# Fitting a nanobody to UPF0310 protein ACPL_6756

The site on ACPL_6756, a UPF0310 protein from Actinomycetota, mixes exposed hydrophobic side chains with acidic and basic ones. A binder has to cover the former without burying the latter unpaired. All structures and effects on binding described here were computed, not measured.

Target sequence: MKHWLGVVCRDHVRRGVERGIAQLGHGKRAGLARLAAGDGFVYYSPRTSLRDGAPLRAFTALGVVADGEIWQADEGDFQPWRRRIDYLPEVSETPIASLALAFTAQPGWGMQLRRGLVQLSEADFGRIRAAMLAVG

Starting nanobody, 118 residues: QVQLVESGGGLVQAGGSLRLSCVVSGSSISGNIMGWYRQAPGKQRELVAAIFPGGRTYYVDSVKGRFTISKDNAKKTVYLQMNSLKPEDTADYFCNLWLTGRGLESVWGQGTQVTVSS

Here is the predicted structure of the unmutated complex.
């Protein structure tokens, strides 16, 4: 079982949670193809929206990669690749700065976030999960 | 109007078992995510277990192997079988229904107290 961090603004995360899906890299296939059913998945949102959003820098959704294959949707001029995620209900948005992660202790960790999908250690994912599941 | 009613809580000695029930009225449960949460005095409410529409279950590490979440769609009921209970499991237990297709809205029950004595 692997553990994944996807980087998406909060508005897009919320739409994905409502639909039970993940979409990464502006609809590209490559990131989603690395996910496997049963893998842990967390969204990190640097901003509330894509262009005009405020800084947020928080973990905004948490789930498990669901069974089933990735597929390509058709929205006219846009054909994004998507995957099903079983999102956990009632998680707390958790500022990244509130956690002591091994990932954020590494030099250049912010640049890794620009990849849009980062594999996390079990320990770091566990810390994020514990904080997000403490709802209040 | 959707309502959730928990039952089955009580006082039990460590190592014992309890089965919690949550009856849902005003909605089906088959297409929705159901969860059990707990809150000990002075602590935040925390997830215990969830069951998804496809039947996938999720458990927090502290209850894996001891607790089992299940549902009966026809009875609109979600269960939490709690075995090998420990004093640290003492809390109010709350049922949660996550209404898919209504944004991020959820509905909570009133809670049922579980007390585990040593």
């Amino acid at each position: 079982m692997k553990h994944w961090l996807g980087v998406v603004c909060r508005d897009h995360v919320r739409r994905g949670v409502e639909r039970g899906i993940a979409q990464l890299g502006h609809g590209k296939r490559a990131g989603l193809a690395r996910l496997a059913a049963g893998d842990g998945f967390v969204y990190y949102s640097p901003r509330t929206s894509l262009r005009d959003g405020a800084p947020l820098r928080a973990f905004t959704a948490l789930g498990v990669v669901a069974d089933g294959e990735i597929w390509q949707a058709d929205e006219g001029d846009f054909q994004p690749w998507r995957r099903r995620i079983d999102y956990l209900p009632e998680v707390s948005e958790t500022p990244i700065a509130s956690l002591a992660l091994a990932f954020t202790a590494q030099p250049g960790w912010g640049m890794q976030l620009r990849r849009g999908l980062v594999q996390l250690s079990e320990a770091d994912f566990g810390r994020i999960r514990a904080a997000m599941l403490a709802v209040g | 109007q959707v309502q959730l009613v928990e039952s089955g809580g009580g006082l039990v000695q460590a190592g014992g078992s309890l089965r919690l029930s949550c009856v849902v009225s005003g909605s089906s449960i088959s297409g929705n995510i159901m969860g059990w949460y707990r809150q000990a005095p002075g602590k935040q409410r925390e997830l215990v277990a969830a069951i998804f529409p496809g039947g996938r279950t999720y458990y927090v590490d502290s209850v894996k192997g001891r607790f089992t979440i299940s549902k009966d769609n026809a009875k609109k009921t979600v269960y939490l079988q709690m075995n090998s209970l420990k004093p640290e499991d003492t809390a109010d237990y709350f049922c949660n229904l996550w209404l898919t297709g209504r944004g991020l809205e959820s509905v909570w029950g009133q809670g049922t107290q579980v007390t585990v004595s040593s």

Numbering is sequential along each chain and follows no antibody scheme. The nanobody initially covered target L88, P89 and E90, with CDR2 reaching D67 and D86, CDR3 reaching the helix bearing R14 and V17, and the framework meeting L133 to V135. Each design was compared with the parent sequence, the best one up to that point.

## 1. F52->L/L104->G/S106->F

With these substitutions, the binder's hold was predicted to loosen. F52 in CDR2 had covered target D86, Y87 and L88, while in CDR3, L104 had rested on R14 and V17 and S106 had hydrogen-bonded to E90. The design could not be placed reliably. Less hydrophobic cover and a missing hydroxyl were both plausible causes.

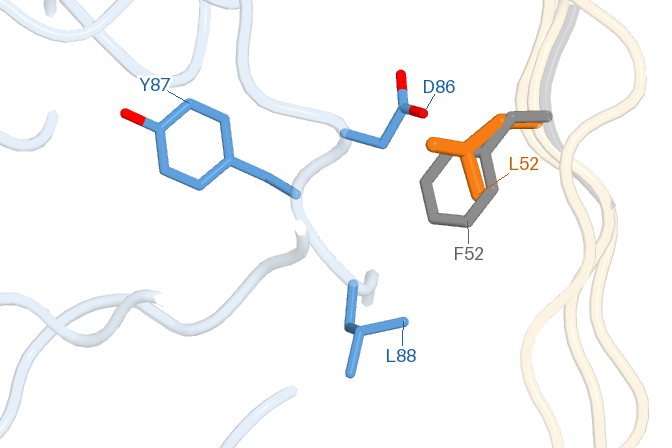
F52->L laid onto the parent's pose near target D86, Y87 and L88, with the old side chain gray, the new one orange and target residues blue. In every panel, a dashed line is a polar contact in that particular model; the text counts only contacts that most of the models share.

## 2. G54->S

This substitution left predicted affinity about the same. Binder G54, in CDR2, had no consistent contact; serine only grazed target D86, and framework Q44 lost its contact with A134. The parent was retained.

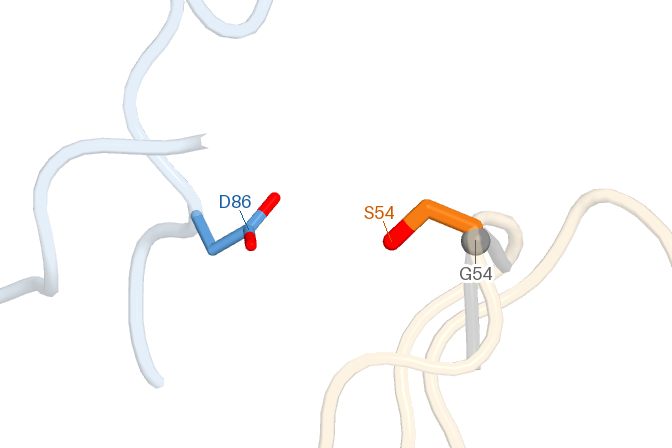
G54->S beside target D86.

## 3. I33->N/G103->F

The computed verdict on this pair was destabilizing for binding. I33 in CDR1 had lain against target P89, and G103 in CDR3 had brushed E18. No dependable pose emerged. A polar amide may have suited the proline ring poorly, or phenylalanine may have crowded the helix.

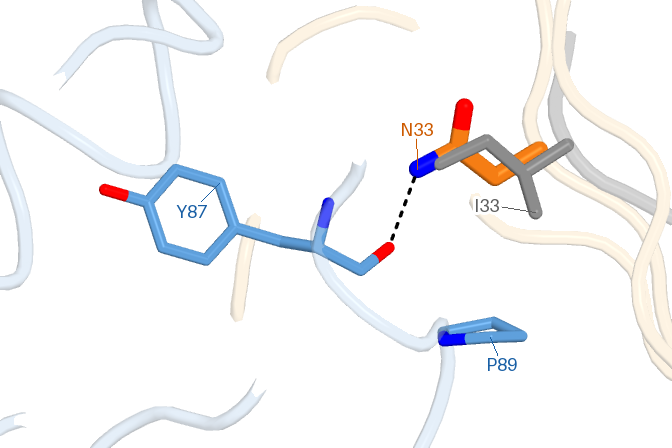
I33->N near target Y87 and P89.

## 4. Y58->K/N96->I/S106->G

Modelling placed this design below the parent sequence, with its pose unresolved. Y58 in CDR2 had covered target V64 and L88, a nonpolar patch that probably suited a ring better than a charge. In CDR3, N96 had lightly met P89 and E90, and S106 had hydrogen-bonded to E90, which glycine's side chain cannot do. The three effects were inseparable.

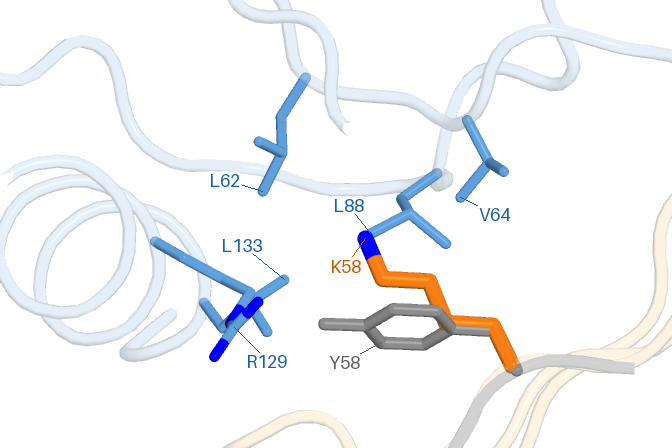
Y58->K laid onto the parent's pose near target L62, V64, L88, R129 and L133.

## 5. P53->N/T100->P

For this pair, the predicted outcome was a gain of affinity. Binder position 53 in CDR2 had no lasting contact before or after. In CDR3, P100 brushed target E18, where threonine had made no regular contact, and W98 gained contact with Y87. Proline restricts the backbone and may have steadied the loop, though neither substitution was tested alone. Both entered the parent sequence.

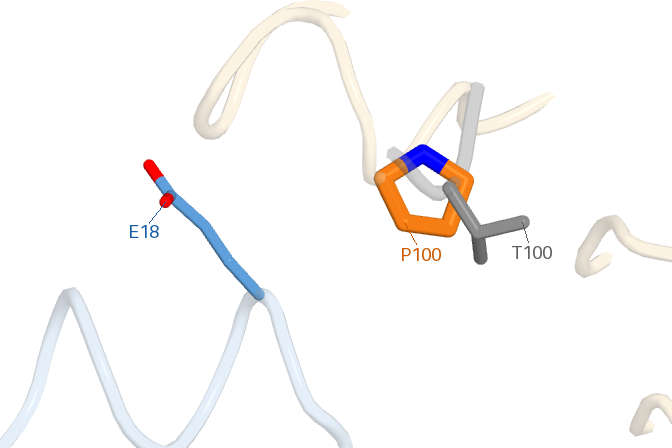
T100->P beside target E18.

## 6. G54->S/W98->L/G101->S

Against the parent sequence, this design won on predicted affinity, and all three substitutions were carried forward. Binder S54 now hydrogen-bonded to target D86, while position 101 in CDR3 still had no stable contact. W98 had spanned V17, Y87, L88 and P89; leucine kept only P89.

Framework Y37 gained contact with P89 and moved its hydrogen bond from that residue's backbone to E90's. Binder R45 gained packing against V135, and R56 lost contact with V64. The smaller residue at 98 may have let the framework settle closer. Serine 54 alone had been neutral in the earlier background.

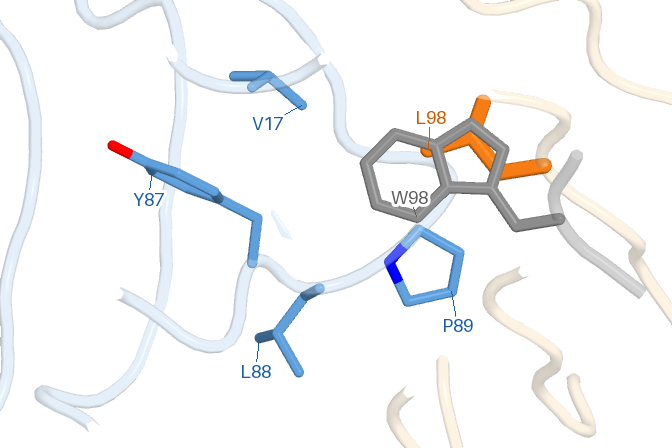
W98->L among target V17, Y87, L88 and P89.

## 7. L98->I/G103->A

With this pair present, the hold was expected to loosen sharply, and the parent stayed. Binder residue 98 still lay against target P89, and residue 103 still skimmed E18, so the contacts did not explain the loss. Isoleucine's branching near the backbone, or the loss of glycine's flexibility, may have strained CDR3.

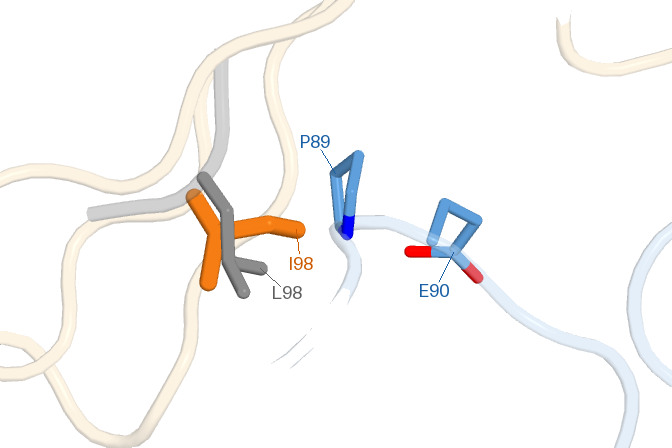
L98->I near target P89 and E90.

## 8. M34->A

This substitution boosted predicted affinity and joined the parent sequence. Binder position 34 in CDR1 had only marginal contact with target P89 as either residue, and R56 lost its salt bridge to D86. The contacts offered no explanation. This position usually faces a nanobody's core, so the effect may have been indirect.

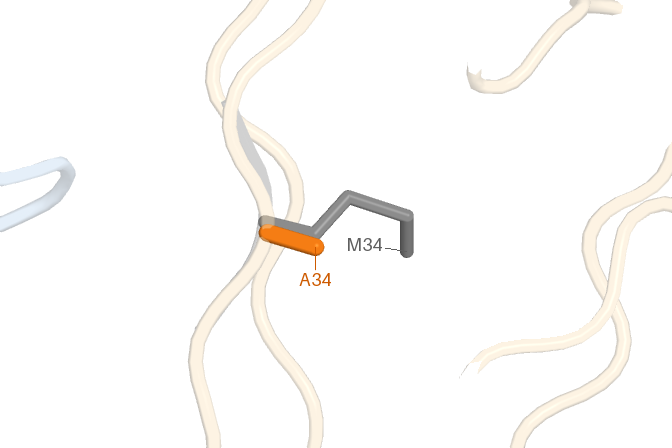
M34->A, with no target residue close enough to be drawn.

## 9. R56->W

The computed verdict here was strongly destabilizing for binding. R56 in CDR2 had formed a salt bridge with target D67 and a hydrogen bond to the V65 backbone. With tryptophan, no trustworthy pose was found, perhaps because a rigid, bulky ring fitted this polar edge poorly. The parent was kept.

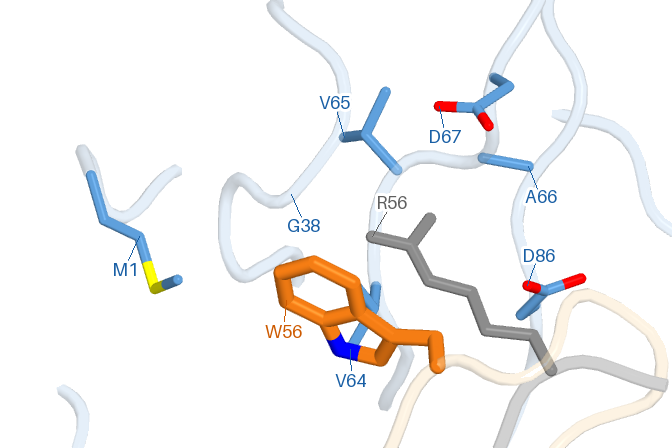
R56->W near target V64, V65, D67 and D86.

## 10. R56->Q/E105->L

Modelling placed this design above the parent sequence, which it replaced. Binder Q56 gave up arginine's salt bridge and hydrogen bond, only grazing target D67 and D86. Position 105 in CDR3 had no persistent contact either way. The salt bridge was therefore dispensable in this combination, suggesting that tryptophan's problem had been more its shape or bulk than its lack of charge. The gain could not be assigned to either substitution.

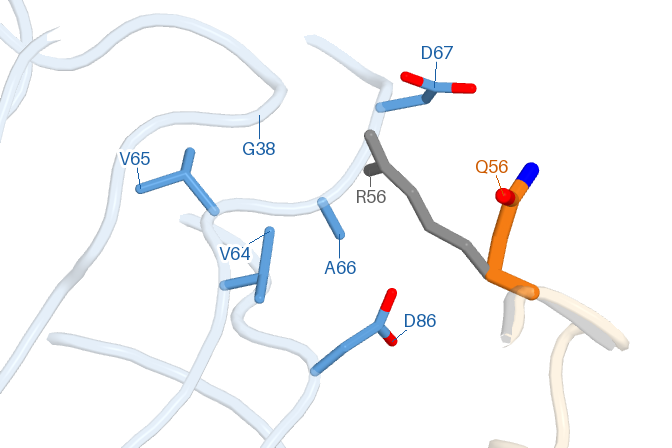
R56->Q near target V64, V65, D67 and D86.

## 11. N96->F

The predicted outcome of this substitution was a large loss of affinity, with no credible pose. Binder N96, at the base of CDR3, had touched target P89 and E90 only lightly. A phenyl ring may have overfilled that space while offering the carboxylate no polar partner.

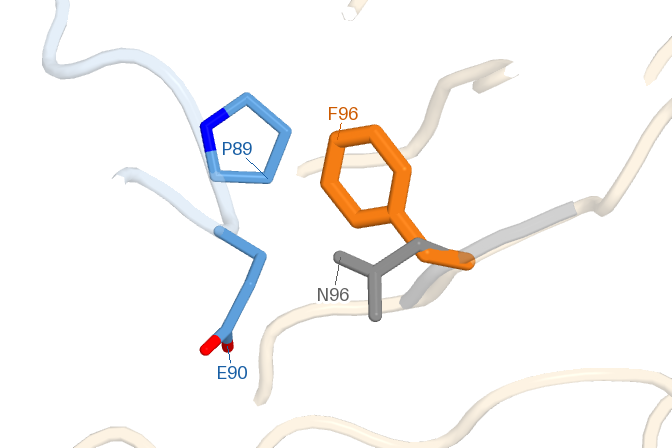
N96->F laid onto the parent's pose near target P89 and E90.

## 12. G103->H/L104->Y

Against the parent sequence, this pair lost heavily on predicted affinity, and its placement was uncertain. Binder L104 had nestled against target R14, V17 and E18, with G103 just reaching E18. Two rings may have been too much bulk against this helix.

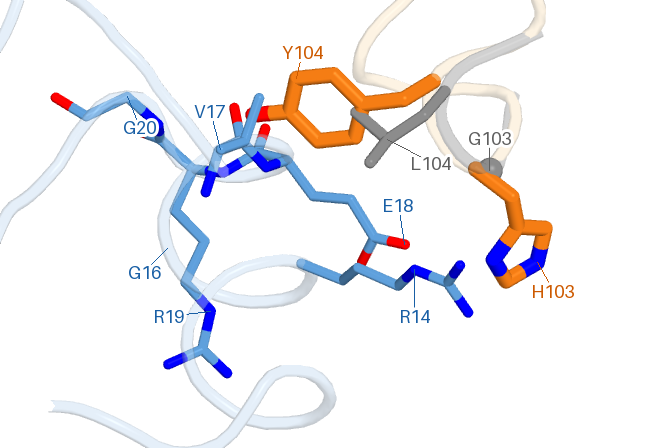
L104->Y and G103->H laid onto the parent's pose near target R14, V17 and E18.

## 13. N96->D/S106->Y

With these substitutions, the modelled hold loosened greatly and no reliable pose remained. Binder N96 had bordered target E90, and S106 had hydrogen-bonded to it. Aspartate would bring a like charge near that carboxylate, while tyrosine would hold its hydroxyl much farther out than serine. Either could have disturbed the site.

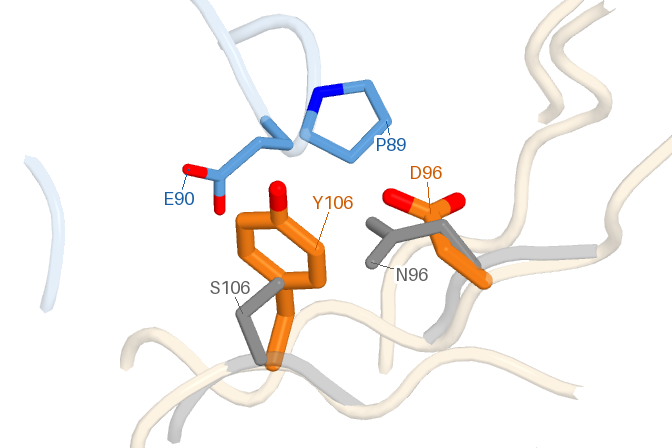
S106->Y and N96->D laid onto the parent's pose near target P89 and E90.

## 14. L98->Y/P100->V

This pair severely compromised predicted affinity and left the pose undetermined. Binder L98 had sat against target P89, and P100 by now rested on E18. Tyrosine restored aromatic bulk and valine removed a backbone constraint, so either might have reshaped CDR3.

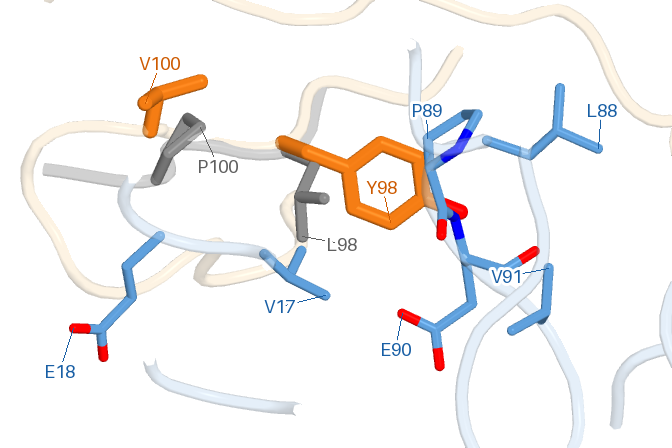
L98->Y and P100->V laid onto the parent's pose near target V17, E18, P89 and E90.

## 15. G103->D/L104->A

The computed verdict on this design was strongly destabilizing, with no convincing pose. Aspartate at binder position 103 would put negative charge near target E18, and alanine would remove most of L104's cover over R14, V17 and E18. Their contributions could not be separated, and the parent stood.

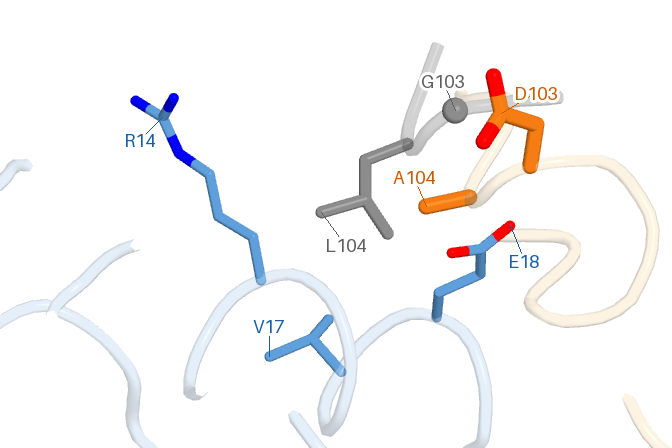
L104->A and G103->D near target R14, V17 and E18.

## The resulting nanobody

Design 10 was the best overall, carrying M34->A/P53->N/G54->S/R56->Q/W98->L/T100->P/G101->S/E105->L. It was predicted to bind far better than the starting nanobody, with a confidently modelled interface.

Final sequence: QVQLVESGGGLVQAGGSLRLSCVVSGSSISGNIAGWYRQAPGKQRELVAAIFNSGQTYYVDSVKGRFTISKDNAKKTVYLQMNSLKPEDTADYFCNLLLPSRGLLSVWGQGTQVTVSS

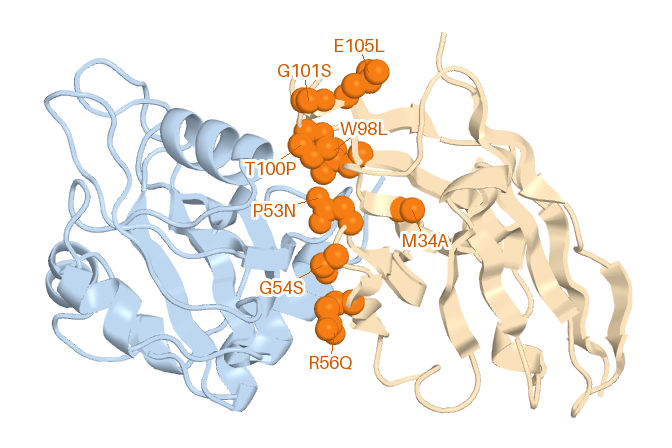
The final complex, with the target pale blue, the binder pale orange and side chains that differ from the start as orange spheres.

## What this target wants from a binder

The predictions favored hydrophobic cover around target L88 and P89. Binder I33, Y37, A50 and L98 surrounded P89, while L47 and the aromatic F52 and Y58 covered L88. The framework supplied backbone hydrogen bonds, from R45 to target V135 and from L47 to L133, and W108 lay against E90 and V135. Several of these residues were never varied.

Around target E90, the predictions favored small, neutral polar side chains: the hydrogen-bonding binder S106 and nearby N96. Against the target helix, they favored leucine at binder position 104, supported by P100 and G103. Alanine was preferred to methionine at 34, and flexible, polar glutamine served at 56 without a salt bridge.

The clearest things to avoid were phenylalanine at binder position 96 and tryptophan at 56, each predicted to be very costly alone. Every design that replaced G103, L104 or S106, or changed leucine 98, also fared worse, as did those placing aspartate near target E18 or E90. Those warnings were less certain, because each came from combined substitutions.